# Reshaping an antibody against a bacterial toxin

A glutamate on a helix of the target, a bacterial toxin, lies at the heart of this binding site. The starting antibody Fv meets it with backbone hydrogen bonds from CDR-H3 and side chains from both the heavy chain (HC) and the light chain (LC).

Target: MRNKRIEFNTEKNDWLKKERGISFEEVIRAIESEAGLLDDVQHSLHKHQHVFVINMRGYAYNVPYVEDEEKIFLKTAYPSRKAKKIYKLK

Starting antibody: VH: QVQLQQSGAELVKPGASVKLSCKASGYSFRKQYMHWVKQRPGQGLEWIGEIDPEDGETNYNQIFEGKATLTVDKSSTTAYLQLSSLTSEDSAVYYCARNGTILSHLAYWGQGTSVTVSS VL: DIVMTQSPSSLTVTAGEKVTMTCKSSQSYSEKGSGAQFITWYQQIPGQPPKLLIYWDSFRFSGVPDRFTGSGSGTDFTLTISSVQAEDLAVYYCQNSYRNTITFGVGTKLELK

Predicted structure:
Amino acid sequence: MRNKRIEFNTEKNDWLKKERGISFEEVIRAIESEAGLLDDVQHSLHKHQHVFVINMRGYAYNVPYVEDEEKIFLKTAYPSRKAKKIYKLK
Amino acid sequence: QVQLQQSGAELVKPGASVKLSCKASGYSFRKQYMHWVKQRPGQGLEWIGEIDPEDGETNYNQIFEGKATLTVDKSSTTAYLQLSSLTSEDSAVYYCARNGTILSHLAYWGQGTSVTVSS
Amino acid sequence: DIVMTQSPSSLTVTAGEKVTMTCKSSQSYSEKGSGAQFITWYQQIPGQPPKLLIYWDSFRFSGVPDRFTGSGSGTDFTLTISSVQAEDLAVYYCQNSYRNTITFGVGTKLELK
């Protein structure tokens, strides 16, 4: 993966902090941690999007994103019971 | 654990070429860019360039174009730096270093290879 | 092209003192969340390869003691060591990553009295 910009909407990040107690900064830190990135898959419903599956604080999160030549744009982050089961997190 | 094991020191003559190696282990070699960094004695760090091990695509610091050639061998998980037309200014320690997962920070470094160019 | 200016070029301090060093980039392309520019800090102990200390302006890498703090935004960034210890004798480099280009600062040398 090349040196691309990492972008996200700051209002969405504020919403994530308030409503889910997480942030895109924390997501990035998890991706960069040892074994924090579990998978990188095509989005099942939005075929033009991809999803980082991450381990954050011992729980699985899906992080939908889009990518072009210049950047990676993180759209949101949400916990996933299905992903926790699939990737066998305790 | 991530390990980058570099080849041994080189003593070479001006005008020659040298090829340095960096053997990677402990991660999926194809998934992370490899970088090379030069450090002359008592000097700072200079970024030489990067290579995508997946397809061999390279990106060089402009000042090293024509001097440095980066390659990889996926089957042996080894990255290479070739330096051509050596001069005394090429005498340095050369490091390989692995990219972060999606950020361009250099989290894991080889031990360095000393190259000495002497007449 | 981005130029990274580190200051001071060297520091001599007493063990236990607080140290602050700075790194300035010639251009800013980012707010966090909307740009590709971020600052990374490395420590190089004499005779060793560089070691990653701080990435994404302020995230400590694994195993880095919490006395090391990165901060700043825009073009101005700092590395702070809250209480210098003998093992912190090193040269500290900042690095800017923008798109497909990596640029190092010239370093700040830390010495103890």

Numbering is sequential along each chain, and residues without HC or LC, including this glutamate, Glu32, belong to the toxin. All structures and all changes in binding are computed, not measured.

## 1. HC Ile102Gly

HC Ile102, in CDR-H3, nestles against Met1, Ile6, Ile31 and Phe52, while its backbone hydrogen-bonds to Glu32. Taken alone, the glycine variant is predicted to bind far less tightly than the starting antibody. No reliable pose emerges, probably because glycine leaves a hydrophobic patch uncovered and loosens the loop.

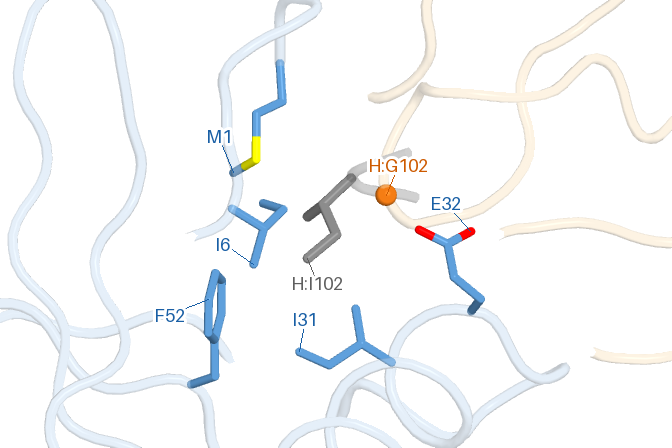
HC Ile102Gly is overlaid on the earlier pose, with the old side chain gray, the new residue orange, and toxin Met1, Ile6, Ile31, Glu32 and Phe52 blue. Throughout, dashed lines are the polar contacts of just the one model drawn; the text counts only contacts that most of the models share.

## 2. HC Phe29Ile

HC Phe29, in CDR-H1, has no lasting contact with the toxin. After the mutation, predicted affinity is higher, making this the best design so far. The isoleucine rests against Leu37, Leu38 and Asp39. Its neighbour HC Arg30 gains salt bridges to Asp40 and Glu67 and a hydrogen bond to Tyr65, although HC Ile102 loses Met1. The smaller, branched side chain may let the loop settle against the toxin's strands.

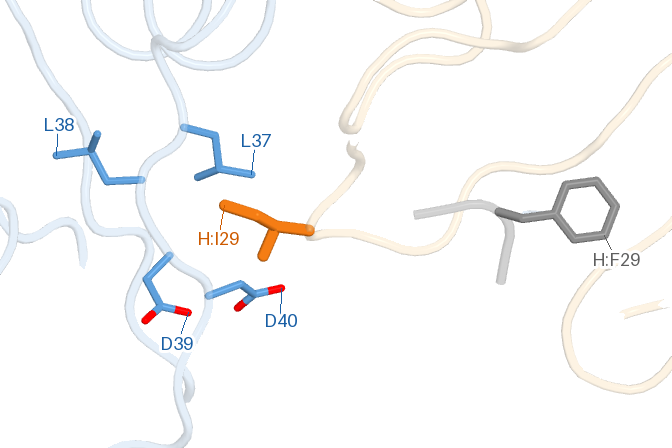
HC Phe29Ile is shown in the new pose, old antibody overlaid, beside Leu37, Leu38, Asp39 and Asp40.

## 3. HC Ile102Leu and LC Gly33Gln

HC Ile102 now touches Ile6, Ile31, Phe52 and Ile72, while LC Gly33, in CDR-L1, grazes Phe8, Asn9 and Thr10. With both mutations in place, the antibody is predicted to outbind the best design so far, and both are carried forward. Leucine keeps the Glu32 backbone bond and the hydrophobic contacts except Ile72, while glutamine only brushes Phe8 and Thr10. These contacts do not explain the gain.

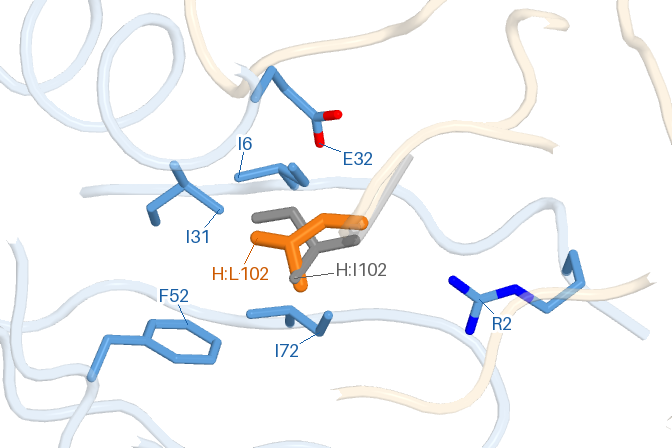
HC Ile102Leu is shown among Ile6, Ile31, Glu32, Phe52 and Ile72.

## 4. LC Glu31Leu and LC Phe59Arg

LC Glu31, in CDR-L1, forms a salt bridge with Arg5, close to the like-charged Glu7. LC Phe59, in CDR-L2, lies against helical Glu25, Ile28 and Arg29. For predicted binding, the pair is strongly detrimental. No convincing complex forms. Losing the salt bridge could be responsible, as could placing a positive charge near Arg29.

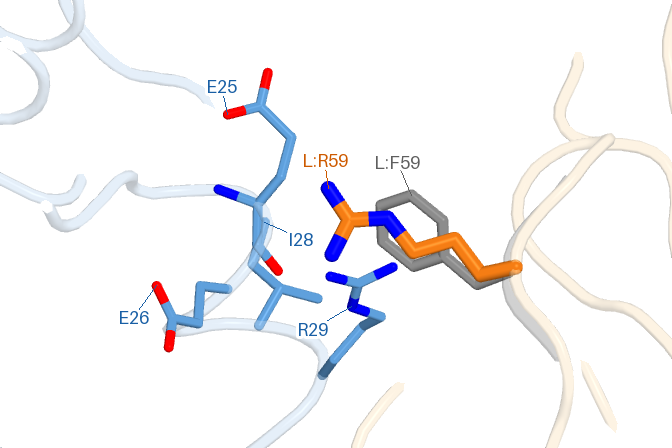
LC Phe59Arg is overlaid on the earlier pose beside Glu25, Ile28 and Arg29.

## 5. HC Thr101Val and LC Tyr55Thr

HC Thr101, in CDR-H3, touches Ile31 and hydrogen-bonds to its backbone, and framework residue LC Tyr55 leans on Glu32. This variant is expected to bind less tightly than the best design so far. Valine adds contact with Leu37 but lacks the hydroxyl for the Ile31 bond. LC Thr55 falls short of the toxin, and LC Phe59 loses Glu25 and Ile28. Either mutation could weaken the hold on the helix.

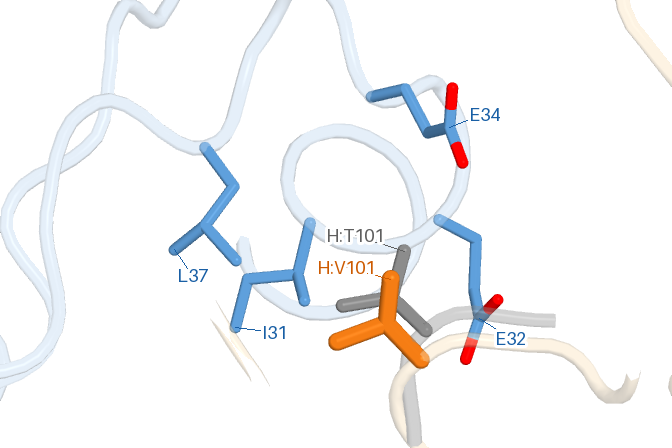
HC Thr101Val is shown with Ile31, Glu32, Glu34 and Leu37.

## 6. HC Gly100Asp and LC Glu31Asn

HC Gly100, in CDR-H3, just reaches Glu32, and LC Glu31 pairs with Arg5. After these mutations, computed affinity is much lower, with no dependable pose. Aspartate may crowd and repel Glu32, while neutral asparagine cannot preserve the salt bridge.

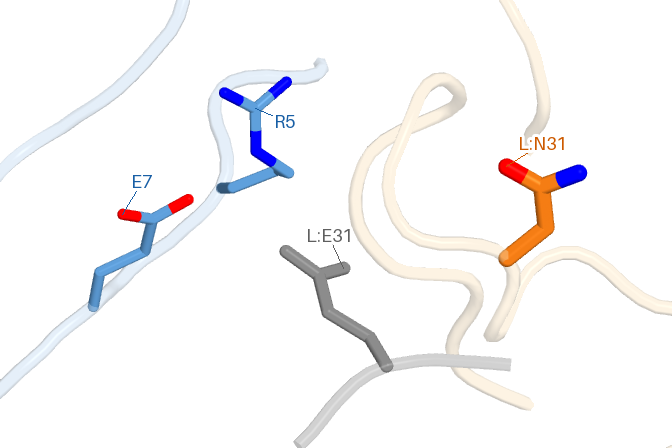
LC Glu31Asn is overlaid on the earlier pose near Arg5 and Glu7.

## 7. HC Tyr33Leu and LC Tyr55Asp

HC Tyr33, in CDR-H1, rests against Arg2, and LC Tyr55 against Glu32. With both rings replaced, the antibody is predicted to fall far short of the best design so far. Its placement is uncertain. Leucine offers arginine no aromatic face, and aspartate probably brings an unwelcome negative charge toward Glu32.

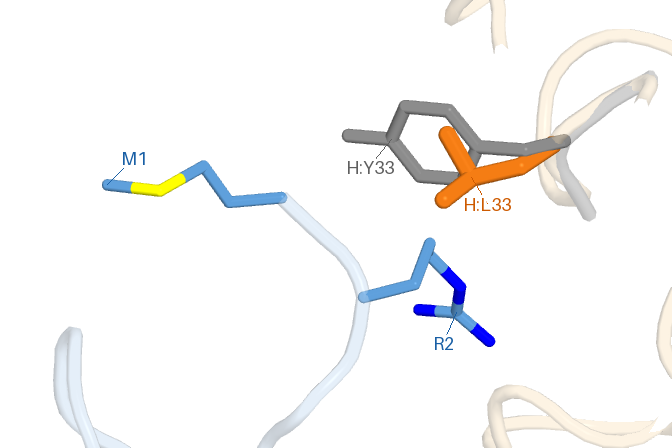
HC Tyr33Leu is overlaid on the earlier pose beside Met1 and Arg2.

## 8. LC Ser34Glu

LC Ser34, in CDR-L1, lightly brushes Ile6 and Glu7. For modelled binding, this mutation is highly detrimental. The pose shifts, the glutamate finds no steady partner, and LC Asn100 loses Met1. Repulsion from Glu7 is a plausible cause: charge can matter even where direct contact is slight.

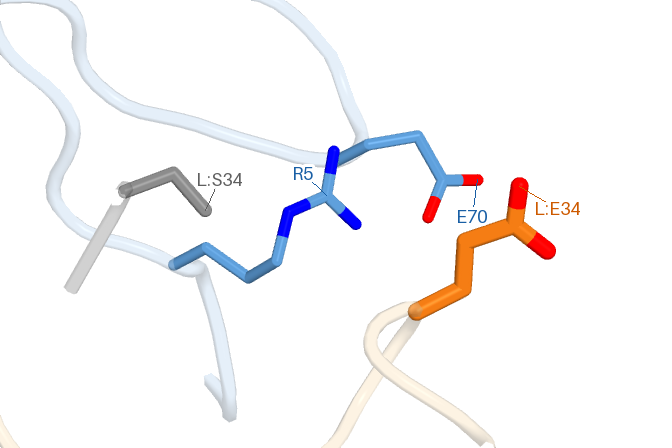
LC Ser34Glu is shown in the new pose, old antibody overlaid, with Arg5 and Glu70.

## 9. HC Ser104Tyr and LC Glu31Asp

HC Ser104, in CDR-H3, hydrogen-bonds to Asn3, while LC Glu31 bridges to Arg5. The double variant is predicted to bind much less tightly than the best design so far. It adopts a different pose, with the tyrosine grazing Lys47. The aspartate forms salt bridges with Lys12 and Arg20 and contacts Trp15 and Thr76. These new interactions apparently do not compensate for leaving the earlier arrangement.

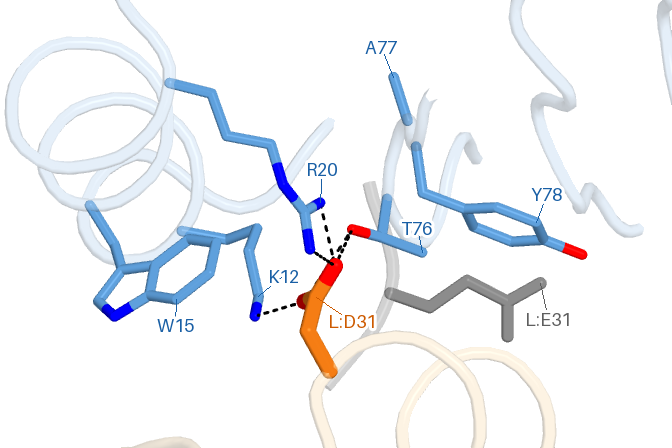
LC Glu31Asp is shown in the new pose, old antibody overlaid, among Lys12, Trp15, Arg20 and Thr76.

## 10. HC Leu103Val and LC Tyr98Gln

HC Leu103, in CDR-H3, touches Ile6 and Glu32, whereas LC Tyr98, in CDR-L3, has no stable partner. After these mutations, predicted affinity is lower. Valine keeps Glu32 but loses Ile6, and glutamine skims Asn3. LC Gln37 gains contacts with Arg5 and Ile6, and LC Ser97 with Asn3, but the shorter hydrophobic reach of valine may outweigh them.

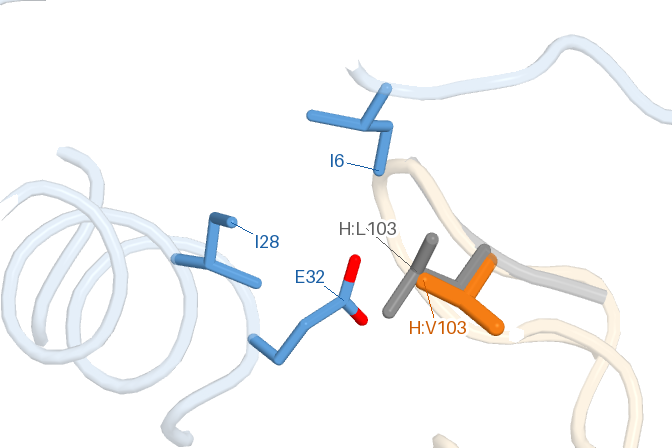
HC Leu103Val is shown with Ile6, Ile28 and Glu32.

## 11. HC His105Arg and LC Asn100His

HC His105, in CDR-H3, hydrogen-bonds to Glu32. LC Asn100, in CDR-L3, touches Met1 and bonds to the backbone of Asn3. With this pair in place, the antibody is expected to greatly underperform the best design so far. No trustworthy pose results. Although arginine complements glutamate in charge, either larger side chain may disrupt a closely fitted hydrogen bond.

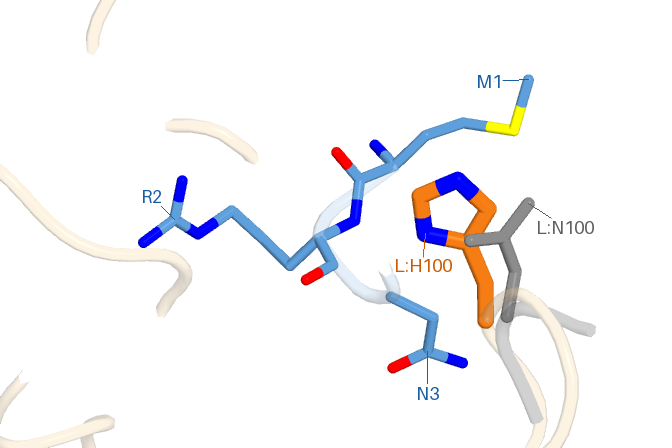
LC Asn100His is overlaid on the earlier pose beside Met1, Arg2 and Asn3.

## 12. HC Gly100Ala

HC Gly100 makes only glancing contact with Glu32. For predicted binding, adding a methyl group here is severely detrimental, and the complex is poorly defined. Since alanine is uncharged, the likely problem is tight space or a backbone shape that needs glycine, either of which would also disfavor the earlier aspartate.

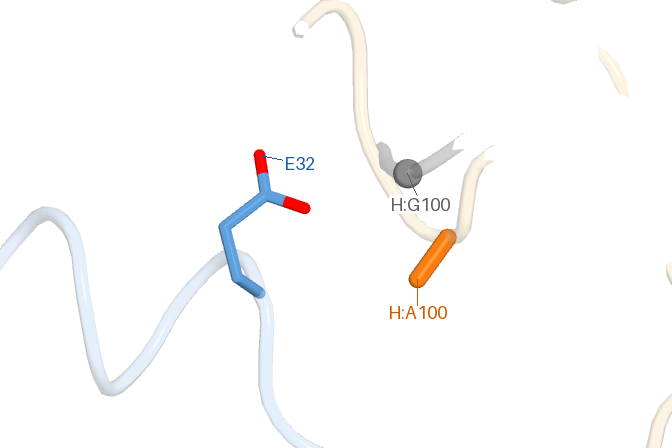
HC Gly100Ala is overlaid on the earlier pose next to Glu32.

## 13. HC Leu102Tyr and HC His105Lys

HC Leu102 sits against Ile6, Ile31 and Phe52, and HC His105 bonds to Glu32. This variant is computed to bind far less tightly than the best design so far. It has no reliable pose. Tyrosine may be too bulky and polar for the hydrophobic patch, and flexible lysine may not reproduce histidine's fit.

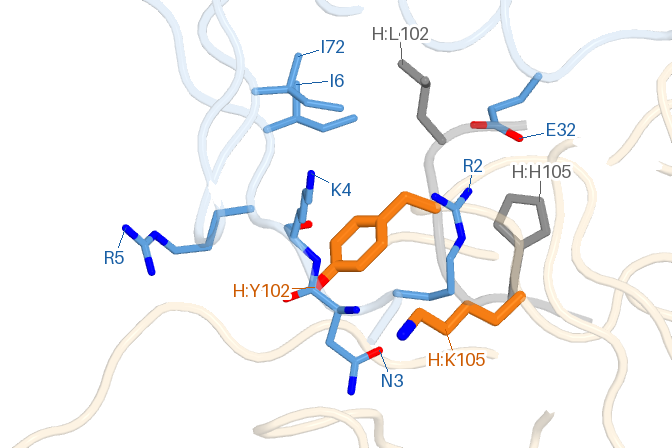
HC Leu102Tyr and HC His105Lys are overlaid on the earlier pose near Arg2, Asn3, Ile6, Glu32 and Ile72.

## 14. HC Leu103Met and LC Phe59Thr

HC Leu103 contacts Ile6 and Glu32, while LC Phe59 covers Glu25, Ile28 and Arg29. After both mutations, modelled affinity is much lower, and the binding geometry is unresolved. Threonine probably covers too little of the helix, and methionine's flexibility may add a cost.

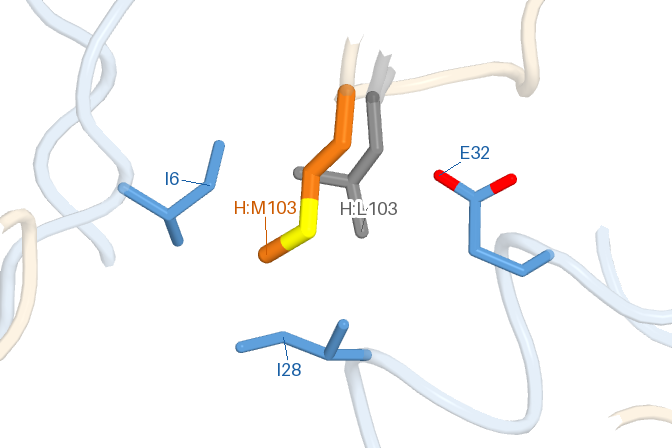
HC Leu103Met is shown with Ile6, Ile28 and Glu32.

## 15. LC Ile39Leu

LC Ile39, in CDR-L1, makes no persistent contact with the toxin. With leucine in place, the antibody is predicted to roughly match the best design so far. Leucine finds no partner either, which fits a conservative swap outside the interface. The mutation is not kept.

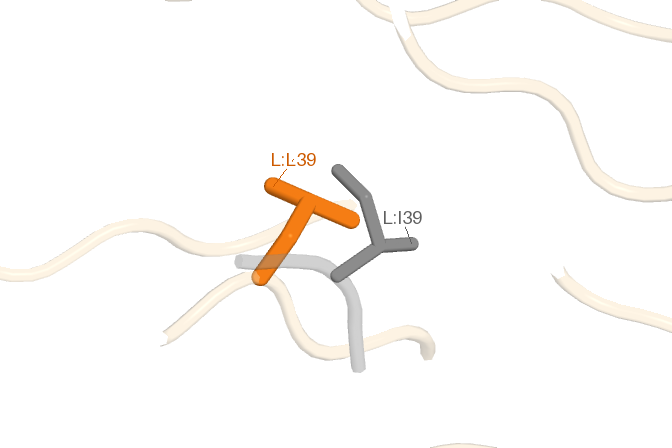
LC Ile39Leu is shown with no toxin residue near enough to draw.

## 16. HC Tyr33Trp

HC Tyr33 lies against Arg2. For computed binding, the mutation is detrimental. Tryptophan reaches Met1 as well as Arg2, but LC Asn100 loses Met1 and LC Phe59 loses Ile28. The larger ring seems to gain local contact at the expense of fit elsewhere.

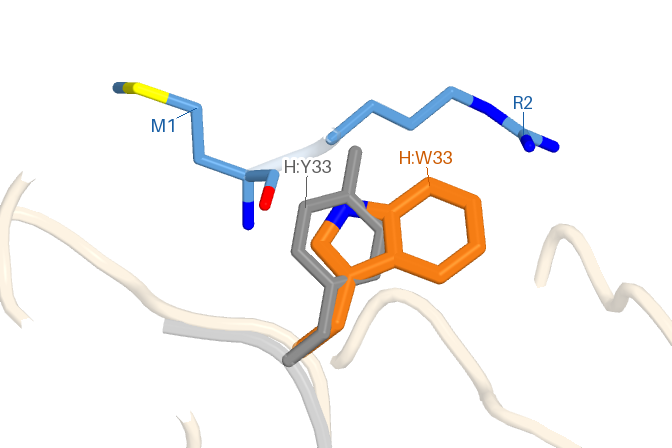
HC Tyr33Trp is shown beside Met1 and Arg2.

## 17. HC Ser104Tyr and LC Ser34Asn

HC Ser104 hydrogen-bonds to Asn3, and LC Ser34 skims Ile6 and Glu7. The double variant is predicted to bind more tightly than the best design so far, and both mutations are kept. Tyrosine gives up the hydrogen bond but lies against Arg2 and Asn3, while asparagine has no steady contact. HC Glu57 gains a backbone hydrogen bond to Arg2, and LC Asn100 loses Met1. Broader coverage of the toxin's N-terminus may help, though neither mutation is tested alone. The same tyrosine appears in design 9, so the accompanying mutation matters.

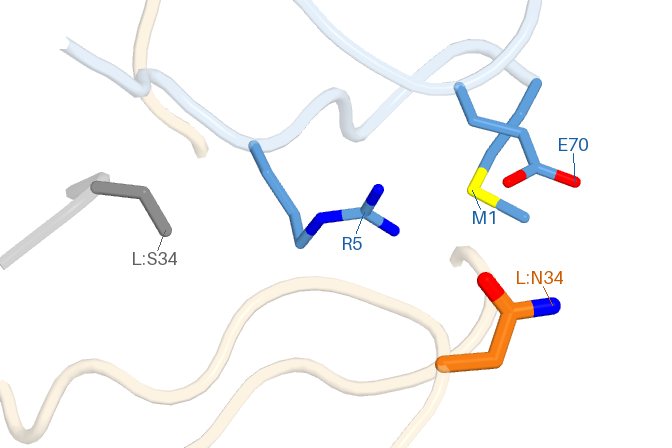
LC Ser34Asn is shown in the new pose, old antibody overlaid, with Met1, Arg5 and Glu70.

## What this toxin wants from a binder

Design 17 is the best overall, carrying HC Phe29Ile, HC Ile102Leu, HC Ser104Tyr, LC Gly33Gln and LC Ser34Asn. It is predicted to bind far better than the starting antibody, with moderate confidence in the modelled interface.

Final antibody: VH: QVQLQQSGAELVKPGASVKLSCKASGYSIRKQYMHWVKQRPGQGLEWIGEIDPEDGETNYNQIFEGKATLTVDKSSTTAYLQLSSLTSEDSAVYYCARNGTLLYHLAYWGQGTSVTVSS VL: DIVMTQSPSSLTVTAGEKVTMTCKSSQSYSEKQNGAQFITWYQQIPGQPPKLLIYWDSFRFSGVPDRFTGSGSGTDFTLTISSVQAEDLAVYYCQNSYRNTITFGVGTKLELK

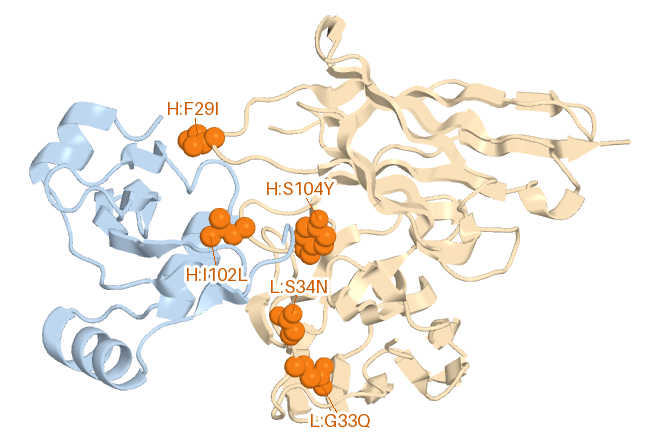
The final complex shows the toxin in pale blue, the antibody in pale orange and the mutated side chains as orange spheres.

The predictions favor a CDR-H3 whose backbone grips Glu32, with glycine at HC 100 and aliphatic side chains, here leucines, at HC 102 and HC 103 against the patch around Ile6. They also favor isoleucine at HC 29, alongside HC Arg30 paired with Asp40 and Glu67, and tyrosine at HC 33 against Arg2.

Paired mutations give less direct support for hydrogen bonding by HC Thr101 and HC His105, aromatic rings at LC 55 and LC 59 on the helix, LC Glu31, and HC Tyr104 together with LC Asn34.

The predictions argue against stripping the side chain from HC 102, adding one at HC 100, enlarging the ring at HC 33, or placing a negative charge at LC 34 and probably near Glu32.